# Side-chain changes in a minibinder against adenosylcobinamide kinase

The surface covered by the binder on adenosylcobinamide kinase from Eubacteriales centred on a helix bearing both hydrophobic and charged side chains, and extended to a neighbouring helix and nearby strands and loops. All structures were computer models, and effects on binding were predicted from their interfaces rather than measured.

Target sequence: MIALVTGGAASGKSEYAESLACRWGDGPRIYLATMEARDGESLSRVDRHRRARAGKGFCTVECPRDLERLSIPSGSTVLLECLTNLLANEMYPQGDFIPDPTGKILAELEHLLERAAHLVVVSGEVFSQPAPEGMEAYLFALGTLHRELARRADLVVESVYGIPVYGKCPKGWVE

Starting binder, 75 residues: QRPPLGPSANQEEFQKIFEKQLAKAKEIVANGGDEEDEEELEEELAEEIEDADEDQRIAMMVALRAMLRHLRSQR

Modelled complex:
């Protein structure tokens, strides 16, 4: 199954996404951390995520860009946190600007799904902003990724003050 | 059965609509717009895409909301 989980800061989106990943599979649970510690991850956030992952049986893999290089166990449930930082990283991979990495990212996610049984993608706010001259390209690419993922997903959820709001769910979905 | 992840056959049409919505979203946030202004933009999008299939309508709305959320985080 594929889920897209969105929300603002302190919305409960990470808790919802983690609970969802724990429900979906008996296979390995992989937490893909896409935020580079140097680029805006606060120490308190890093510590909070690490504790939550350890308590829920996630294996953490740091992969800020180039998802194609991942090797994951077949039948894994993958929790990608977060799409917004992955996009920023792919637009500036080596200091050069790449205005539209969406085709690359989507193709890499498709390759990941050849091995993963389930994918949960988290999308939120970023603490590090793209350079002003790249902002329009970033917003357009961000919208493209959300559109393509939301079309494909079985579940689309916005977390608002800890309450899941379903944009799309399977018939008979039980919270 | 889900189609593969990757650019869809109607991506060009979607991109044109989204470009218009991006310009409007930027104006709302730049002018200090509130939830009512954002709701009006969402209603305009819903009318523009009312003939699209349900999955495409959901996808477009999710994309607009993600963009508005990002723009608000910069204020």
């Amino acid at each position: 199954m594929i889920a897209l989980v969105t929300g603002g800061a302190a919305s409960g989106k990470s808790e919802y996404a983690e609970s969802l990943a724990c429900r979906w599979g008996d296979g390995p649970r992989i937490y893909l951390a896409t935020m580079e510690a140097r680029d805006g991850e606060s120490l308190s956030r890093v510590d909070r995520h690490r504790r939550a992952r350890a308590g829920k049986g996630f294996c953490t893999v740091e992969c800020p860009r180039d998802l194609e290089r991942l090797s994951i166990p077949s039948g894994s449930t993958v929790l990608l946190e977060c799409l917004t930082n992955l996009l920023a990283n792919e637009m500036y991979p080596q200091g050069d600007f790449i205005p539209d990495p969406t085709g690359k990212i989507l193709a890499e996610l498709e390759h990941l799904l050849e091995r993963a049984a389930h994918l949960v993608v988290v999308s939120g706010e970023v603490f590090s902003q793209p350079a002003p001259e790249g902002m329009e390209a970033y917003l357009f690419a961000l919208g493209t990724l959300h559109r393509e993922l939301a079309r494909r997903a079985d579940l689309v959820v916005e977390s608002v003050y800890g309450i899941p709001v379903y944009g799309k769910c399977p018939k008979g979905w039980v919270e | 059965q889900r189609p593969p992840l990757g650019p869809s056959a109607n991506q060009e049409e979607f991109q044109k609509i989204f470009e218009k919505q991006l310009a409007k979203a930027k104006e709302i946030v730049a002018n200090g717009g509130d939830e009512e202004d954002e709701e009006e933009l969402e209603e305009e999008l819903a009318e523009e895409i009312e003939d699209a299939d349900e999955d495409q309508r959901i996808a477009m709305m999710v994309a607009l909301r993600a963009m508005l959320r990002h723009l608000r985080s910069q204020r």

The binder's N-terminal loop lay against target L109, E110 and R152, and its first helix met target E136, L139 and F140. Its third helix followed the target's central helix from Y138 to R151, with salt bridges to E158 and K168 alongside. Each mutant was compared with its parent, the best design up to that point.

## D55A, A59D and R69S

Together, D55A, A59D and R69S in the third helix were predicted to impair binding severely. In the parent, binder D55 and R69 formed the salt bridges to target K168 and E158, while binder A59 rested against target R147, A150 and R151. The mutant removed both charged partners and put a carboxylate in place of a packed methyl group. It had no reliable pose, and the loss could not be assigned to any one change.

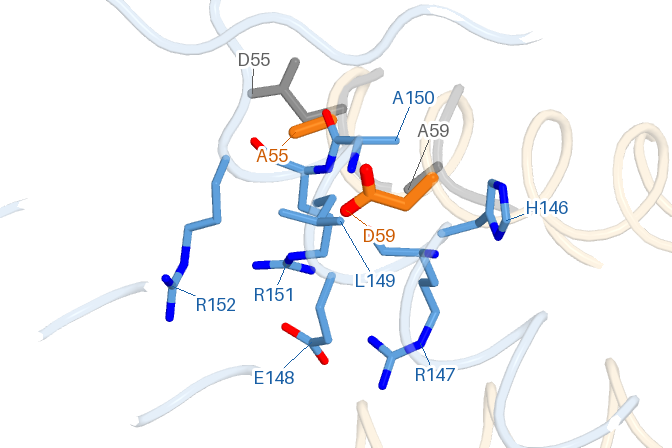
A59D and D55A laid onto the parent's pose near target R147, A150 and R151, with old side chains gray, new ones orange and target residues blue. Here and below, any dashes link polar atoms that lie close in one sampled model; the discussion ignores those that don't recur across predictions.

## P4F, F14L and H70Q

Combining P4F, F14L and H70Q also greatly impaired predicted binding. Binder P4, in the loop, had made a backbone hydrogen bond to target R152, while F14 in the first helix had no consistent contact. Binder H70, in the third helix, had lain against target Y138, L139 and L142. Losing the rigid proline or the histidine ring could have mattered, but no dependable complex emerged to distinguish them.

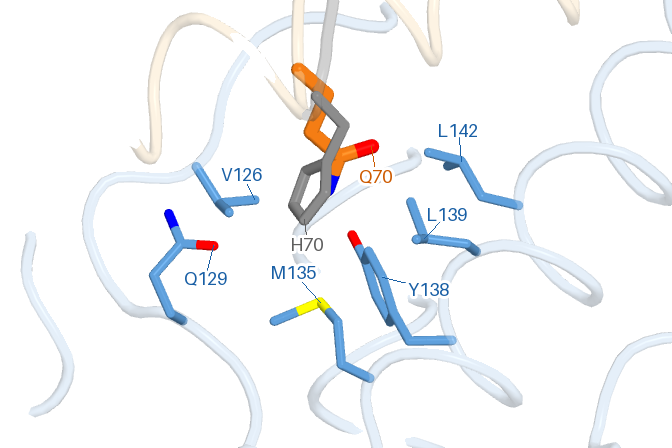
H70Q laid onto the parent's pose beside target Y138, L139 and L142.

## F14L

Alone, F14L left predicted binding essentially unchanged. The leucine only grazed target R147, where the phenylalanine had made no lasting contact. Nearby, binder Q15 exchanged packing on target F140 for a hydrogen bond to T144. The result suggested that P4F, H70Q or the combination accounted for the preceding loss. F14L was not kept.

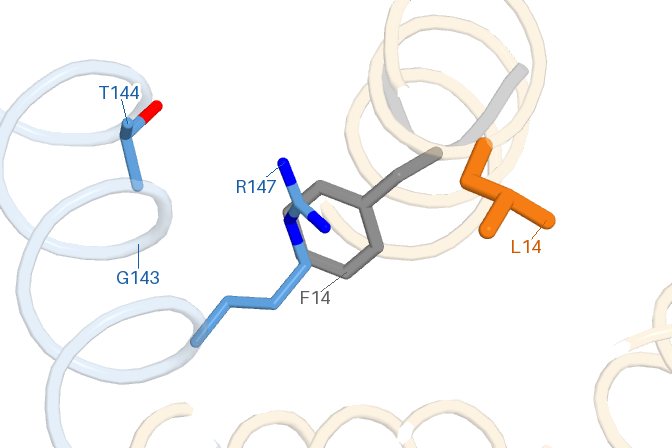
F14L near target G143, T144 and R147.

## H70F

H70F was predicted to improve binding. The phenylalanine preserved the histidine's contacts with target Y138 and L139, left L142, and reached V126, P130 and M135. A nonpolar ring probably suited this largely hydrophobic patch better than a polar imidazole. Elsewhere, binder S8 and Q11 gained hydrogen bonds to target E148 and T144, respectively. This mutant became the parent.

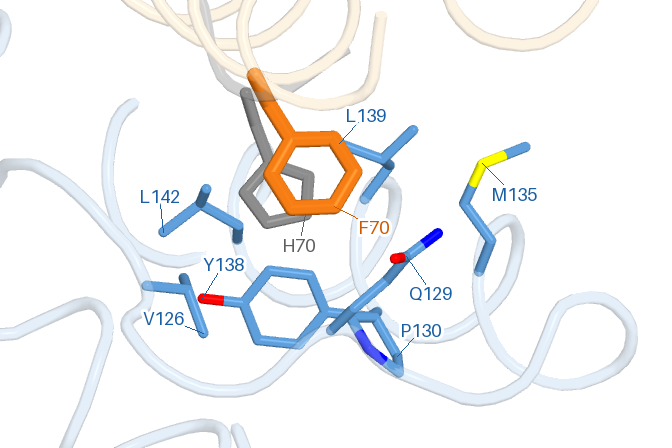
H70F among target V126, P130, M135, Y138 and L139.

## I58F

Predicted binding was impaired by I58F. The isoleucine in the binder's third helix had packed against target strand residues G167 and K168, and the phenylalanine added V156 to these. However, binder F14 lost contact with target F140 and G143, and binder S8 lost a hydrogen bond to target R147. The bulky ring may have shifted how the binder sat, and the parent was retained.

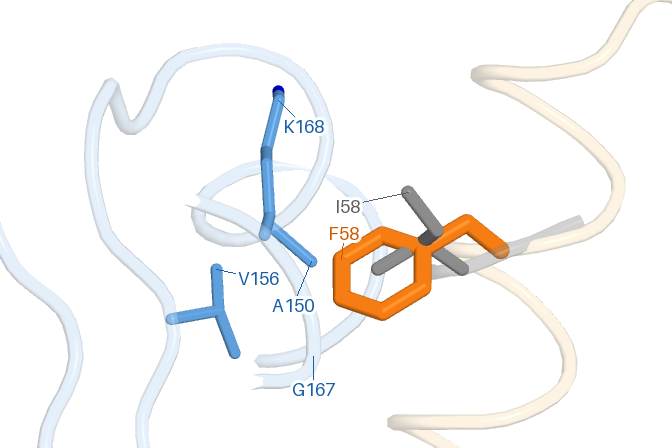
I58F beside target V156, G167 and K168.

## E19V

E19V had no appreciable effect on predicted binding. Although this first-helix glutamate had touched target F140 in the starting design, neither it nor the valine made a persistent contact in the current background. Its charge appeared dispensable, but the change offered no advantage and was dropped.

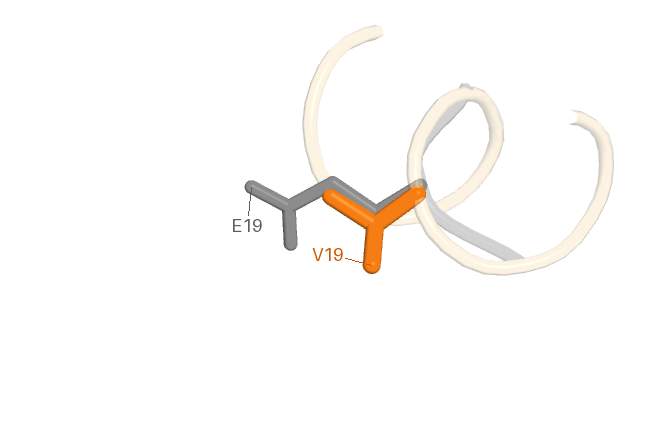
E19V, with no target residue close enough to be drawn.

## F14L, L41A and V62I

The mutant carrying F14L, L41A and V62I was predicted to impair binding sharply. In this parent, binder F14 packed against target F140, G143, T144 and R147, of which leucine retained only R147. The earlier tolerance of F14L therefore did not necessarily apply. Position 41, in the binder's second helix, had no stable target contact with either side chain, though alanine might have weakened the binder's own packing. Binder I62, in the third helix, kept the valine's contact with target H146 and added V156. Binder Q11 also lost its hydrogen bonds to the target. The individual contributions were unresolved, and the set was discarded.

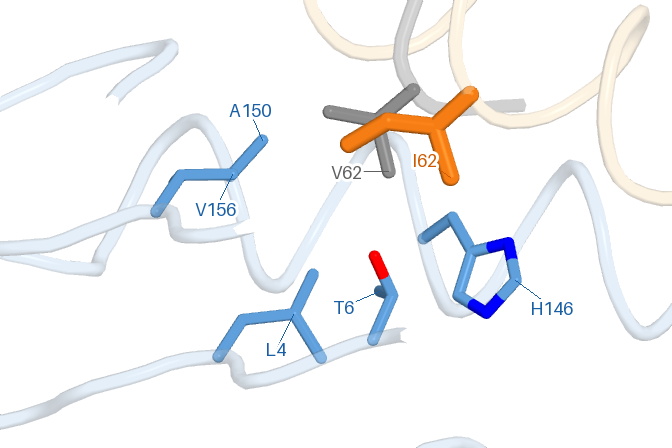
V62I near target T6, H146 and V156.

## Q11S

With Q11S, predicted binding stayed about the same. The loop glutamine had packed against target F140 and hydrogen-bonded to T144 and R147, whereas the shorter serine made no sustained contact. New contacts, including a backbone hydrogen bond from binder G6 to target R151, may have compensated. The parent kept Q11.

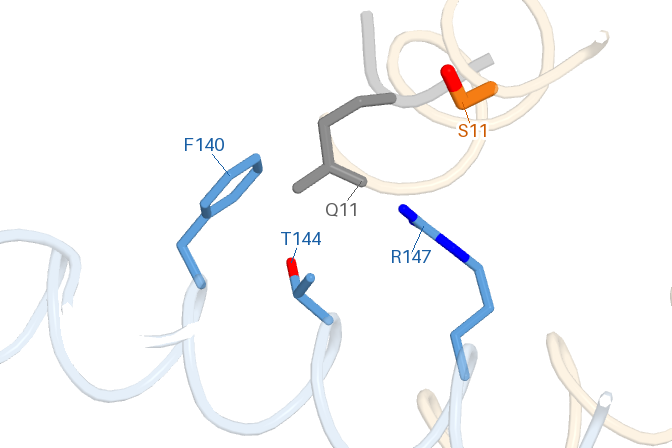
Q11S near target F140, T144 and R147.

## F70W

Enlarging the ring through F70W impaired predicted binding. Tryptophan still touched target V126, M135 and L139 and gained Q129, but lost P130 and Y138. Together with the histidine result, this suggested that the patch preferred a nonpolar ring of moderate size. F70 stayed.

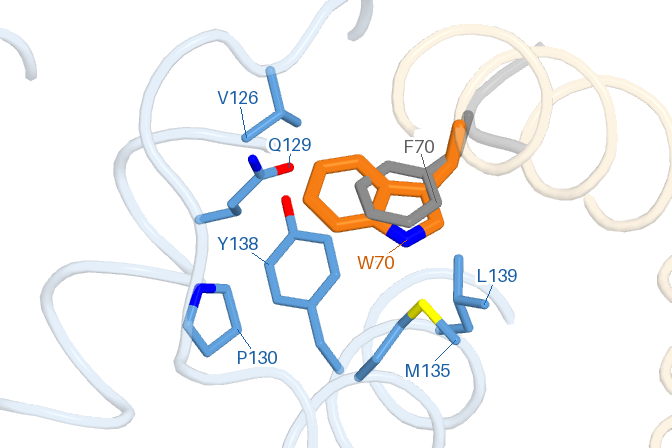
F70W among target V126, Q129, P130, M135, Y138 and L139.

## P3W

A large impairment of binding was predicted for P3W. The loop proline had contributed a backbone hydrogen bond to target R152, and the mutant could not be placed with confidence. That contact alone did not explain the loss, since tryptophan has the same backbone carbonyl. Proline may have held the loop in shape, or the indole may have been too bulky.

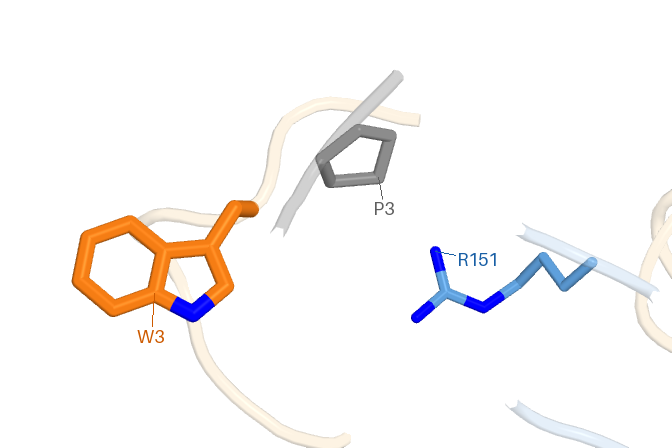
P3W laid onto the parent's pose near target R151.

## L5V

L5V was predicted to impair binding markedly, and yielded no reliable pose. The loop leucine had nestled between two target helices, against L106, L109, E110, L149 and R152, with a backbone hydrogen bond to E110. Valine is also hydrophobic, but it is shorter and branches next to the backbone. It probably could not reach far enough into this pocket to anchor the loop.

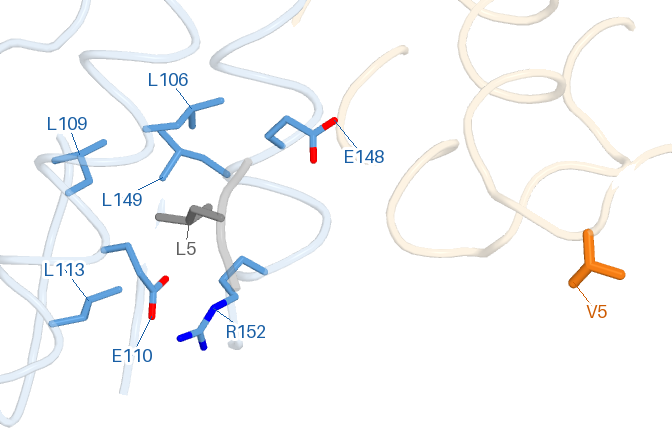
L5V laid onto the parent's pose among target L106, L109, E110, L149 and R152.

## L5F, M67R and F70N

Introducing L5F, M67R and F70N together was predicted to impair binding heavily. The changes put a larger ring in the leucine's pocket, a charge on the third helix where binder M67 had brushed target L139, and a small amide in place of the ring against target M135 and Y138. Each was a plausible mismatch, but they were not separated, and the mutant's placement was uncertain. The H70F design remained the parent.

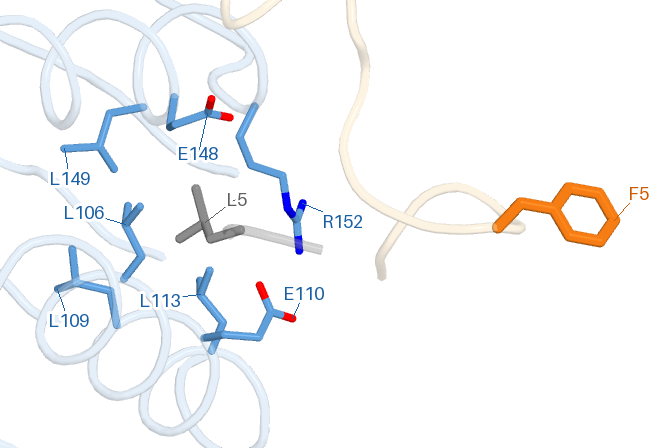
L5F laid onto the parent's pose among target L106, L109, E110, L149 and R152.

## I58T, V62I and A63Q

I58T, V62I and A63Q, all in the third helix, were jointly predicted to improve binding. Binder T58 packed against target V156 and G167, giving up K168, and hydrogen-bonded to the G167 backbone, which isoleucine's side chain could not do. Binder I62 kept target H146 and added T6.

Where binder A63 had merely rested on target G143, glutamine also packed against L142 and formed hydrogen bonds to H146 and the backbone of L139 and G143. Lacking a side chain, the target glycine probably left that backbone accessible. This comparison did not apportion the gain, and all three changes were carried forward.

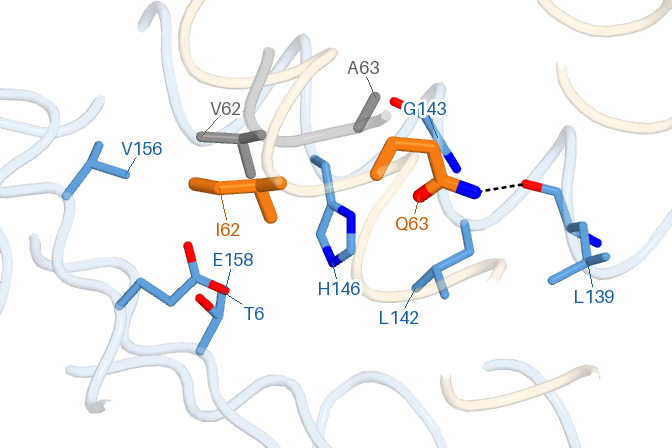
A63Q and V62I near target T6, L139, L142, G143 and H146.

## Q63A

The reversion Q63A impaired predicted binding relative to the new parent. Alanine made only glancing contact with target G143 and H146, and the glutamine's hydrogen bonds were gone. This isolated a contribution from binder Q63, probably reflecting both its reach and its amide group, and Q63 was retained.

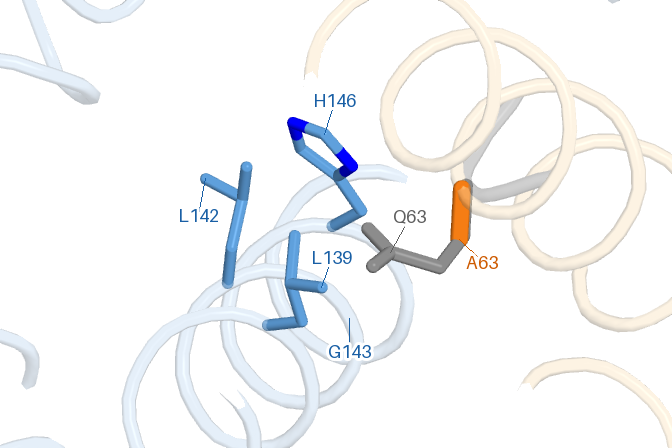
Q63A beside target L139, L142, G143 and H146.

## T58I

Restoring isoleucine through T58I was predicted to impair binding greatly. It packed against target V156, G167 and K168 but lost the hydrogen bond to the G167 backbone. Binder D55 also stopped packing against target K168, and binder R2 lost its salt bridge to target D154. Since phenylalanine had also fared poorly here, a small hydroxyl-bearing side chain appeared to suit this strand better than hydrophobic bulk. T58 was kept.

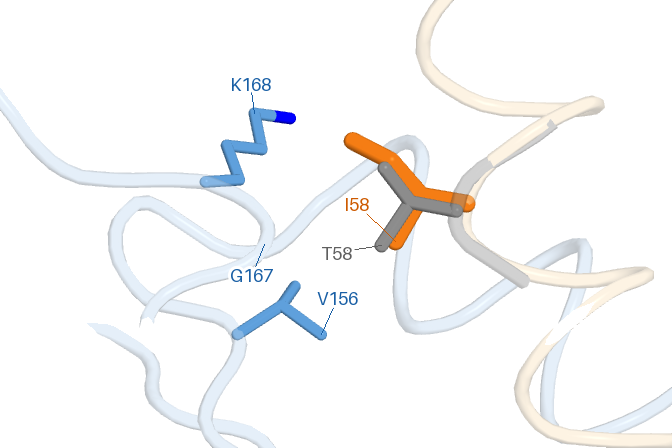
T58I beside target V156, G167 and K168.

## S8P

For S8P, the prediction was improved binding. The loop serine's backbone hydrogen bond to target E148 gave way to proline packing against T144. Binder P3 switched its backbone hydrogen bond from target R152 to R151, and binder P4 gained one to R151 as well. Proline may have stiffened the loop in a favorable conformation. This mutant became the parent.

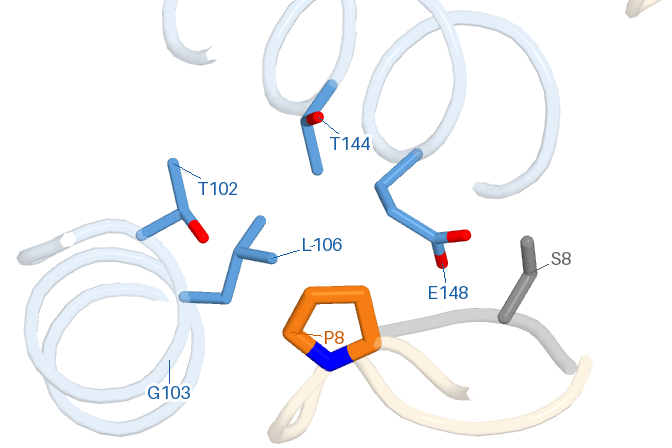
S8P near target L106, T144 and E148.

## A59G, A66R and R69E

The third-helix changes A59G, A66R and R69E were together predicted to impair binding severely. In the parent, binder A59 packed against target H146 and R147, A66 lightly touched H146, and R69 lay against target G7 and G8 while pairing with E158. Glycine could have loosened the helix, arginine could have crowded H146, and glutamate could have repelled E158. With no trustworthy pose and no single mutants, these remained possibilities, and the changes were not adopted.

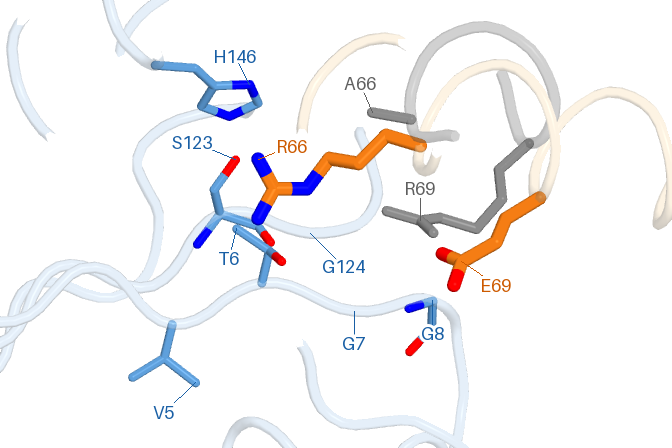
R69E and A66R laid onto the parent's pose near target G7, G8 and H146.

## Final design

The best design carried S8P, I58T, V62I, A63Q and H70F. It had a confidently modelled interface and was predicted to bind far better than the starting design.

Final sequence: QRPPLGPPANQEEFQKIFEKQLAKAKEIVANGGDEEDEEELEEELAEEIEDADEDQRTAMMIQLRAMLRFLRSQR

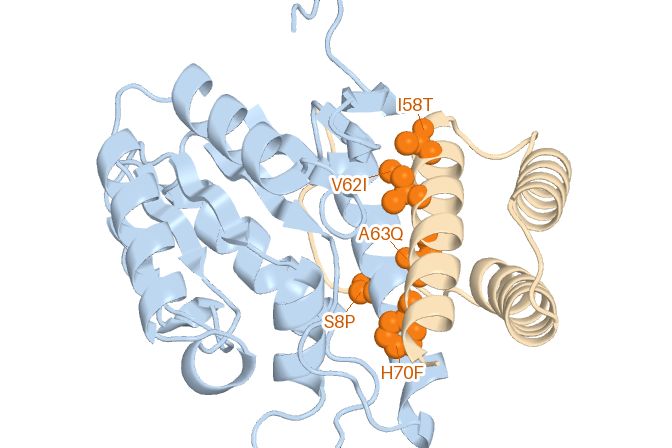
The whole final complex, with the target pale blue, the binder pale orange and side chains that differ from the start as orange spheres.

## What the predictions favored

The predictions favored hydrophobic anchors at separate sites: leucine at binder position 5, between the target helices near L106 and R152, and phenylalanine at 70, against target M135, Y138 and L139. Fit appeared to matter, as valine at 5 and tryptophan at 70 both impaired predicted binding.

They also favored polar side chains able to reach the target's backbone, namely threonine at binder position 58 for G167 and glutamine at 63 for L139 and G143. Isoleucine or phenylalanine at 58 and alanine at 63 were the choices to avoid. In the binder's loop, proline was preferred to tryptophan at 3 and to serine at 8, whereas positions 11 and 19 tolerated the changes tried.

The best design also kept a small alanine at 59 and salt bridges from binder D55 and R69 to target K168 and E158. These were altered only in combinations, so the predictions supported preserving them less directly, and the benefit of isoleucine at 62 was never isolated.